Side-chain replacements in an antibody Fv modelled against a Copia-like N-terminal domain

The starting design is an antibody Fv that sits across several helices and a highly charged loop of its target, a retrotransposon Copia-like N-terminal domain-containing protein from rosids. No experiment underlies this account: the structures and the binding outcomes are all predictions.

Target sequence: MGRIISLDGSNYHIWKGKMQDLLYVKELHVPVFEEKKPEDKTEDQWKLLHRQVCGLIRQWVDDNVRNHIENETDARSLWLKLEQM

Starting design: VH: QVHLVQSGAEVKEPGSSVTVSCKASGGFISIHTISWVRQAPGQGLEWMGGIKPSLGKVTSAQRFQGRVTFTADESTTTVYMDLSSLRSDDTAVYYCARRQVSYDFTDDSTTSKIETSWGQGTLVTVSS VL: EIVMTQSPATLSLSSGERATLSCRASRSVKDDLAWYQQKPGQAPRLLIYDASNLATGFSARFAGSGSGTEFTLTISSLQSEDSAIYYCQQDYIDRRWTFGQGTKVEIK

The two are predicted to dock like this:
């Protein structure tokens, strides 16, 4: 958990596990792993949370991977796109 | 575009068990809830439960607790439903379904989009 | 458990007529209500999600409305291909689903 490697297209399985753990530790997992907005959040809070999670994930991908996800604002869609690569 | 392909029809004896598989072709299952719904002949849809593979999170309807188990193999993108202690009223078509929710944050309002993919169904017949 | 009750059980109408299907939840499900269409021998198809949003691949003749405990599916001009059973489904809490018993729509 203390070491996150950048996703480079060859290390997805290792990266996935470490990134998932990081999201849980930071309590930023909900936009990726839950389908719907929690009832205690406003629409604006939910949008901001998704952007925060997307920004965090992008910090841990190599430039060639980042080009494919640079404009994603839905954290769940971003995660799925990385999984499909 | 995910396609859910289920295992073939089965004929079972009372008291036995059945395993129905559901393979996601063209997609992944790790962060999706894969739900199971059955439909007895001439009857409505009955939710049985589901699994979210990445979290190992399983939910089952009260009436099936103790008899149903859901497992997943992410490497093959396949989910399994095991139903034990079969009886004649378990005769039904068993469906798997994958729900995908996405959000569009590109305008003034947040809108959601839901897509639900269904497998073709698996007939399980329990001899009377 | 949230119980979903549909009415009528069967709706027989002529082609071109407006069909109105009702769904009542035993307690509020807010907007987390879906409608499914199922034809004989086929899996259900998602028709309406979040009470009023039309799913991809369906005609704008289908419209969903309502919130809380009372929901309606309207088919503005029945076509022969609309003959099917329609189910409402709540998706509100704990990823647990509950379906209504279904409304059969027949063209005659």

Binder residues carry the prefix H: (heavy chain) or L: (light chain), and unprefixed residues belong to the target. Numbering runs sequentially along each chain and follows no antibody scheme.

In CDR-H1, H:Ile31 lies against the helical residues Phe33, Arg76, Trp79 and Leu80. In CDR-H3, H:Tyr103 and H:Phe105 cover a second patch around Trp46 and Asp74. The target loop from Glu34 to Glu39 meets opposite charges from both chains, with L:Asp32, L:Asp50 and L:Asp91 gathered around Lys36. Each step is compared with the working design, the best obtained up to that point.

Step 1. With H:S54R, H:Y103F and L:D32V in place, predicted binding falls. The variant has no reliable pose, so only the original contacts can be read. H:Ser54 in CDR-H2 grazes Gln20 and Phe33, H:Tyr103 hydrogen-bonds to the Lys37 backbone, and L:Asp32 pairs with Lys36. Phenylalanine lacks the tyrosine hydroxyl, valine cannot form a salt bridge, and arginine needs far more room than serine. Any of these could be responsible.

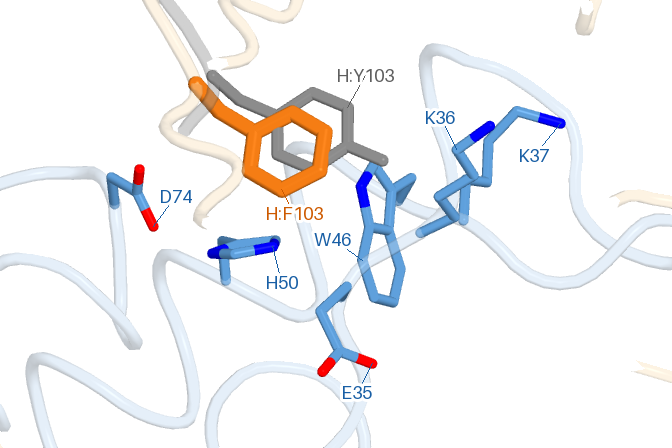
H:Y103F near Lys37, Trp46 and Asp74, with the variant laid onto the earlier pose, the old side chain in gray, the new one in orange and target residues in blue. Here and below, any dashes link polar atoms that lie close in one sampled model; the text counts only contacts that most of the models share.

Step 2. In terms of binding the target, H:I31E, H:H32Q, H:Y103R and H:T110D are together expected to make the binder inferior to the working design. The model cannot place this variant with confidence. Glutamate brings charge to the largely hydrophobic site of H:Ile31, while glutamine and arginine remove the rings that rest on Leu80 and Trp46. H:Thr110 only skims Glu43 and Lys47. Disrupted packing is a plausible cause, although no replacement is isolated.

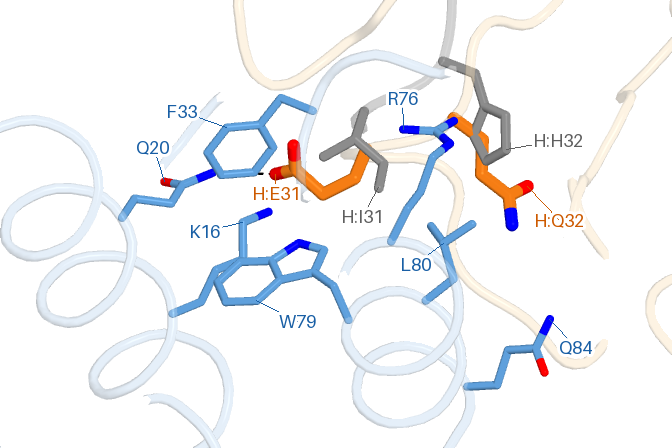
H:I31E and H:H32Q beside Phe33, Arg76, Trp79 and Leu80.

Step 3. Status of H:S30Y, H:I31W and H:Y103I: predicted affinity diminished versus the working design. Again no dependable pose emerges. H:Ser30 originally hydrogen-bonds to Glu83, and large rings there and at neighbouring H:31 may crowd the helical surface. Isoleucine at H:103 stays hydrophobic but offers neither a flat ring nor a hydroxyl.

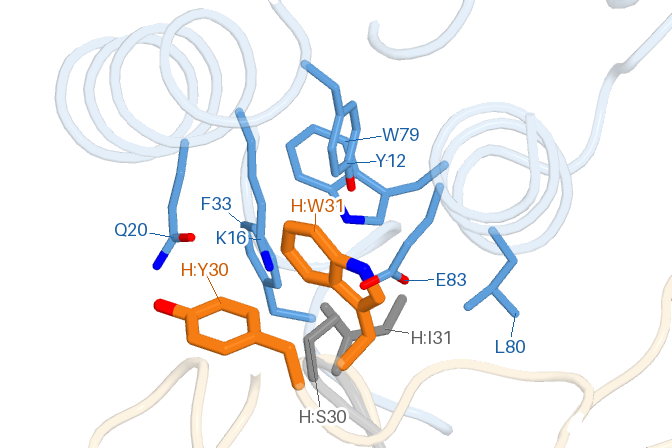
H:I31W and H:S30Y near Phe33, Trp79, Leu80 and Glu83, with the variant laid onto the earlier pose.

Step 4. L:Y92H appears inconsequential for predicted binding. The CDR-L3 tyrosine packs against Glu39, which the smaller histidine hardly reaches. Elsewhere, H:Leu55 gains contact with Phe33, and the salt bridges from H:Lys52 to Glu34 and from H:Arg99 to Glu35 disappear. The level result suggests that the tyrosine contributes little. The starting design remains the working design.

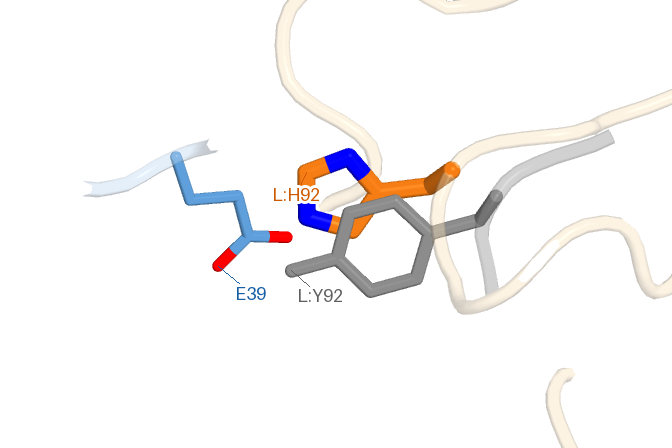
L:Y92H next to Glu39.

Step 5. With H:F28T, H:T116V and L:R95G in place, predicted binding rises. H:Phe28 lies against Glu83 and Gln84, whereas threonine both packs on Glu83 and hydrogen-bonds to it, a reasonable match for a polar surface. H:116 has no steady contact in either form, and glycine at L:95 gives up a salt bridge to Glu34. H:Tyr103 loses its bond to Lys37 but settles against His50 and Asp74, while framework H:Glu74 comes close to the like-charged Glu83. The gain cannot be assigned to one replacement, and all three enter the working design.

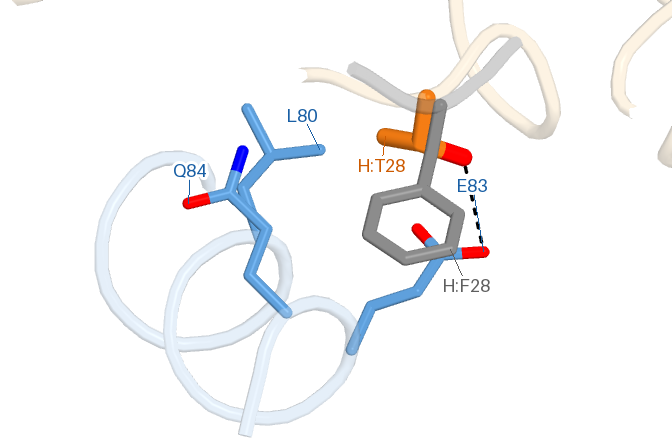
H:F28T beside Leu80, Glu83 and Gln84.

Step 6. H:R99T presumably leaves the binder on par with the working design in modelled binding. The CDR-H3 arginine forms a salt bridge with Glu35 but also lies near the positive Lys36. Threonine scarcely meets Glu35, which H:Lys52 now engages, and H:Tyr103 slips off His50. The substitute salt bridge and the relief of repulsion may offset the losses. Arginine is kept.

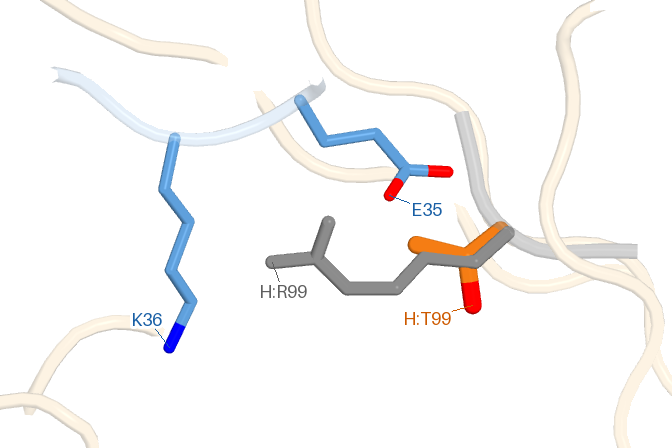
H:R99T near Glu35 and Lys36.

Step 7. Status of H:S54T, H:Y103N and H:F105Y: computed affinity reduced relative to the working design. The variant's placement is uncertain. In the working design, H:Tyr103 packs on Trp46, His50 and Asp74, and H:Phe105 on Lys47, His50, Thr73 and Asp74. Asparagine removes one ring, and tyrosine adds a hydroxyl that the other site may not accommodate. An effect of threonine at the lightly engaged H:54 cannot be excluded.

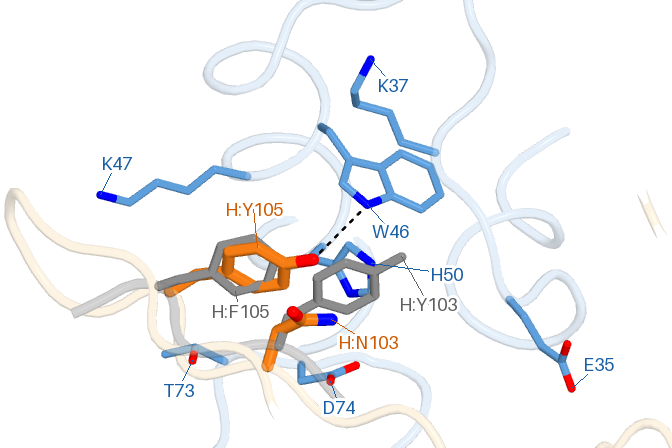
H:F105Y and H:Y103N among Trp46, Lys47, His50, Thr73 and Asp74.

Step 8. H:T28V, H:D107E, H:D108E and L:Y92F together appear neutral for predicted binding. Valine keeps the packing on Glu83 without threonine's hydrogen bond, and phenylalanine drops the bond that L:Tyr92 now makes to Glu39. H:107 loses its backbone bond to Lys47, and H:108 stays clear of the target. These hydrogen bonds seem dispensable, perhaps because water can satisfy the same groups. None of the replacements is retained.

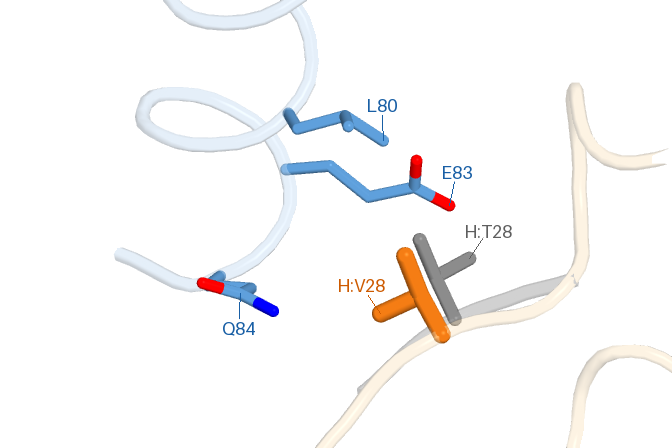
H:T28V beside Leu80, Glu83 and Gln84.

Step 9. With H:S54A, H:S102T, H:D107L and H:T110S in place, modelled binding strengthens. Alanine packs on Phe33 and threonine on Ser77, where the serines made only glancing contact. H:Ser110 hydrogen-bonds to Glu43, while H:Leu107 lets go of Lys47. Nearby, H:Gln100 takes over from H:His32 on Leu80, and the H:Val101 backbone bonds to Arg76. The hydrogen bonds from H:Lys52 to the Phe33 backbone and from L:Tyr92 to Glu39 are lost. A closer fit of small side chains may explain the net gain, and the whole set is carried forward.

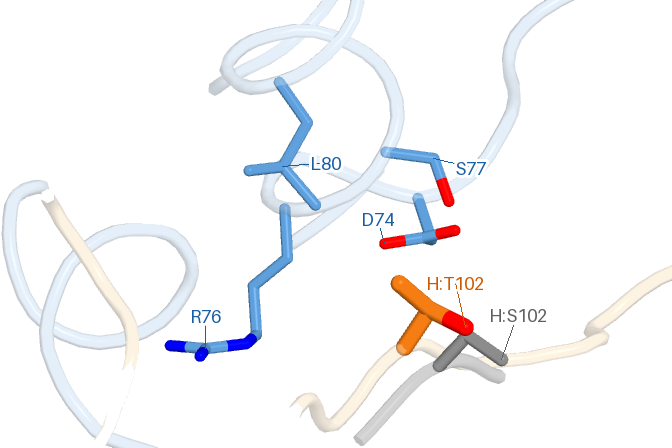
H:S102T near Asp74, Arg76, Ser77 and Leu80.

Step 10. As a binder of the target, the H:L55Y variant is predicted to be inferior to the working design. The CDR-H2 leucine rests on Phe33, and tyrosine touches both Phe33 and Tyr24. The contacts therefore do not explain the decline, but this single replacement shows that a larger ring with a wider reach need not help.

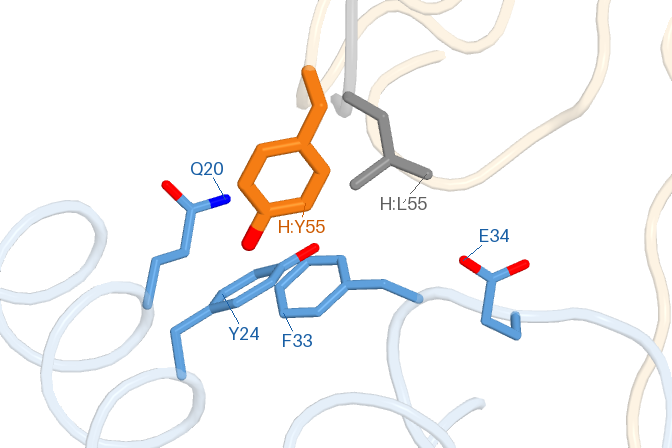
H:L55Y beside Tyr24 and Phe33.

Step 11. Status of H:I31T, H:L55I and H:D108M: predicted affinity greatly diminished versus the working design. No convincing complex is obtained. Threonine makes H:31 smaller and more polar, and isoleucine moves the branch point of the H:55 side chain. Both positions pack on Phe33, whereas H:Asp108 has no steady partner, so a poorer fit around Phe33 is a reasonable inference.

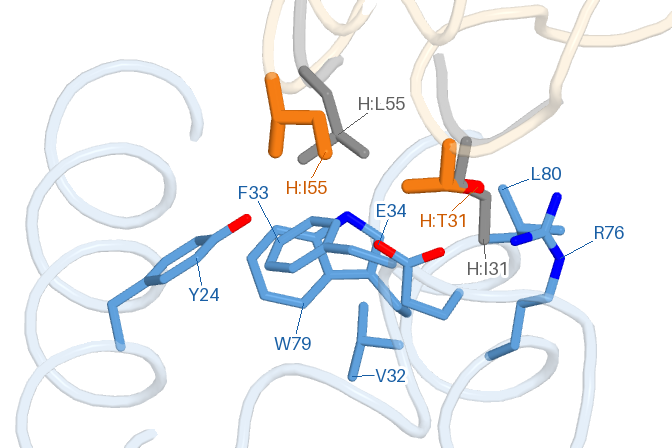
H:I31T and H:L55I around Tyr24, Phe33, Trp79 and Leu80.

Step 12. H:S30W, H:F105G and L:Y92K appear strongly detrimental to predicted binding. The pose is unresolved. Glycine removes the entire ring that lies against Trp46, Lys47, His50, Thr73 and Asp74, and may also loosen CDR-H3. Tryptophan puts bulk where H:Ser30 bonds to Glu83, and lysine replaces a tyrosine that by now only brushes Lys36 and Glu39. Loss of the H:105 ring is the likeliest cause, though it is not tested alone.

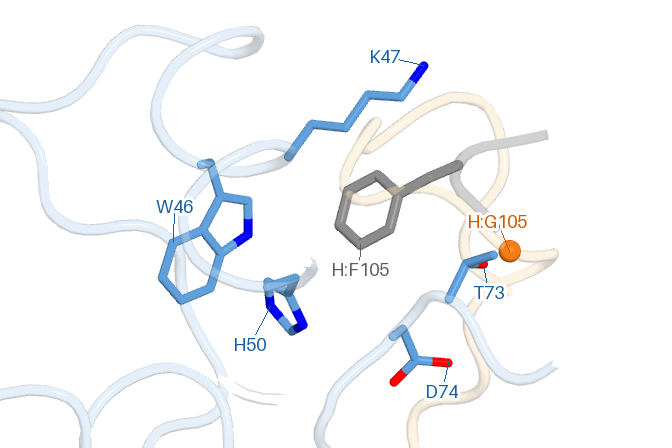
H:F105G against Trp46, Lys47, His50, Thr73 and Asp74, with the variant laid onto the earlier pose.

Step 13. With H:I31V, H:R99P, H:V101G and L:K30Q in place, predicted binding falls sharply. The model again finds no trustworthy arrangement. Valine shortens the hydrophobic side chain at H:31, glycine removes packing on Glu35, and the salt bridges from H:Arg99 to Glu35 and from L:Lys30 to Glu39 become impossible. Since threonine is tolerated at H:99 in step 6, losing that arginine's charge is an unlikely sole explanation. Proline and glycine may also reshape CDR-H3.

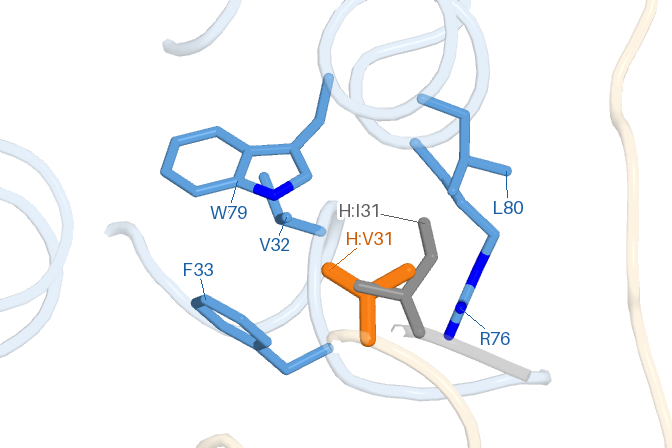
H:I31V beside Phe33, Arg76, Trp79 and Leu80.

Step 14. In terms of binding, H:T102R is expected to make the binder far inferior to the working design. Threonine packs on Ser77, and arginine hydrogen-bonds to it instead. H:Ala54 loses Phe33, H:Gln100 yields Leu80 to H:His32, and the H:Val101 bond to Arg76 breaks, undoing several contacts gained in step 9. New bonds from H:Lys52 to the Phe33 backbone and from H:Tyr103 to Trp46 do not make up the difference. A long, positive side chain probably fits poorly this close to Arg76.

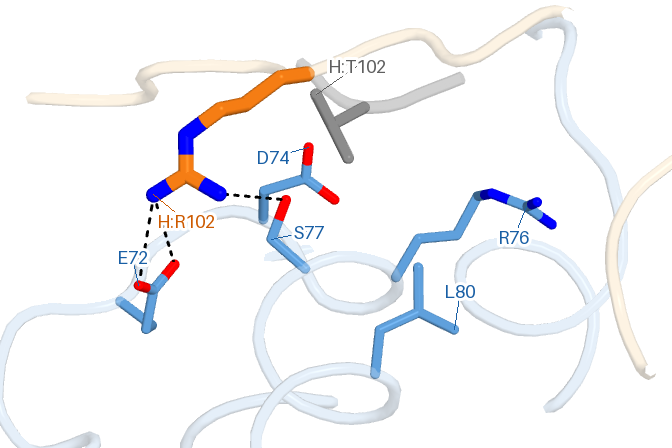
H:T102R near Asp74, Arg76, Ser77 and Leu80.

Step 15. Status of H:D108S: predicted affinity improved over the working design. Neither aspartate nor serine at this CDR-H3 position makes steady contact with the target, so the interface offers no explanation. An indirect effect on the loop is possible. The serine joins the working design.

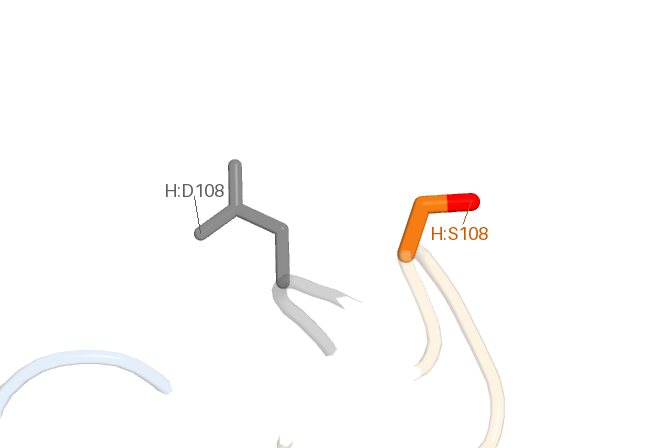
H:D108S, with the old binder laid onto the new pose and no target residue close enough to be drawn.

Step 16. H:A54L, H:Q100R and H:S109G appear beneficial to predicted binding. Leucine keeps alanine's contact with Phe33 and extends to Gln20, while H:Leu55 leaves Phe33. H:Arg100 largely withdraws from Leu80, where H:His32 packs once more. H:109 stays off the target, and the bond from H:Ser30 to Glu83 is lost. Fuller hydrophobic coverage by H:Leu54 is a plausible contributor, but the credit belongs to the set, which is adopted.

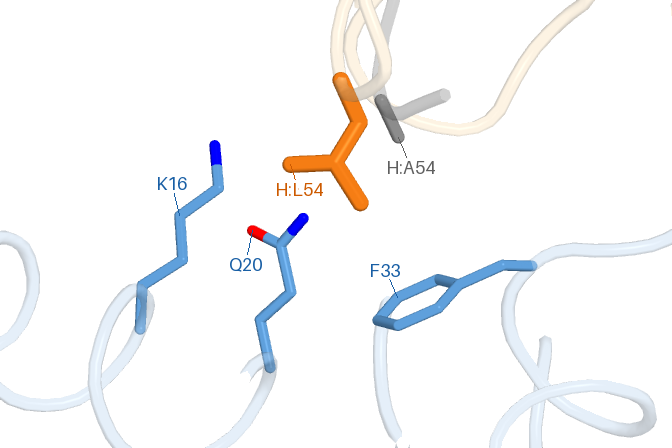
H:A54L beside Lys16, Gln20 and Phe33.

The design from step 16 is the best overall. It accumulates the replacements of steps 5, 9, 15 and 16, has a confidently modelled interface, and is predicted to bind far better than the starting design.

Final design: VH: QVHLVQSGAEVKEPGSSVTVSCKASGGTISIHTISWVRQAPGQGLEWMGGIKPLLGKVTSAQRFQGRVTFTADESTTTVYMDLSSLRSDDTAVYYCARRRVTYDFTLSGSTSKIEVSWGQGTLVTVSS VL: EIVMTQSPATLSLSSGERATLSCRASRSVKDDLAWYQQKPGQAPRLLIYDASNLATGFSARFAGSGSGTEFTLTISSLQSEDSAIYYCQQDYIDGRWTFGQGTKVEIK

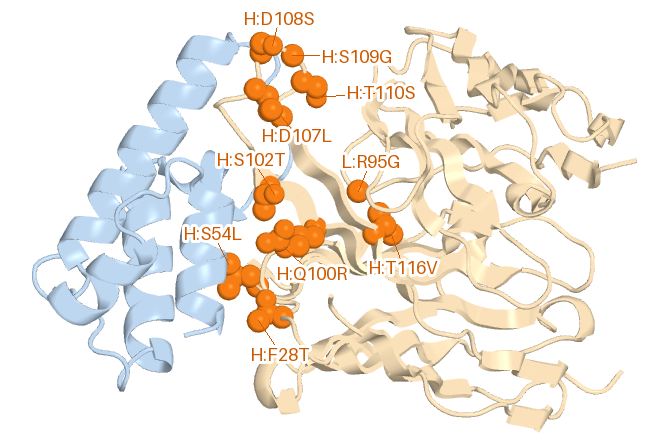
The whole final complex, with the target in pale blue, the binder in pale orange and side chains that differ from the start as orange spheres.

The predictions favor a binder that covers two patches of this target. One, formed by Phe33, Arg76, Trp79 and Leu80, takes the aliphatic H:Ile31, with H:His32 on Leu80, H:Leu54 on Phe33 and H:Leu55 on nearby Tyr24. The other, around Trp46, Lys47, His50 and Asp74, takes the rings of H:Tyr103 and H:Phe105. Every variant altered at H:31, H:103 or H:105 loses predicted binding and a reliable pose, though always in company with other replacements.

At the charged loop, the favored design places acidic L:Asp32 and L:Asp91 by Lys36, and basic H:Lys52, H:Arg99 and L:Lys30 by Glu34, Glu35 and Glu39, respectively. H:Thr33 also hydrogen-bonds to Glu35, and framework H:Glu74 pairs with Lys16. Not every polar contact is needed, as H:28, H:99 and L:92 tolerate change. Compact side chains suit H:28 and H:102, and serine is preferred to aspartate at H:108. The clearest choices to avoid are arginine at H:102 and tyrosine at H:55, each of which lowers predicted binding on its own. Large rings at H:30 are also suspect, on the weaker evidence of combined replacements.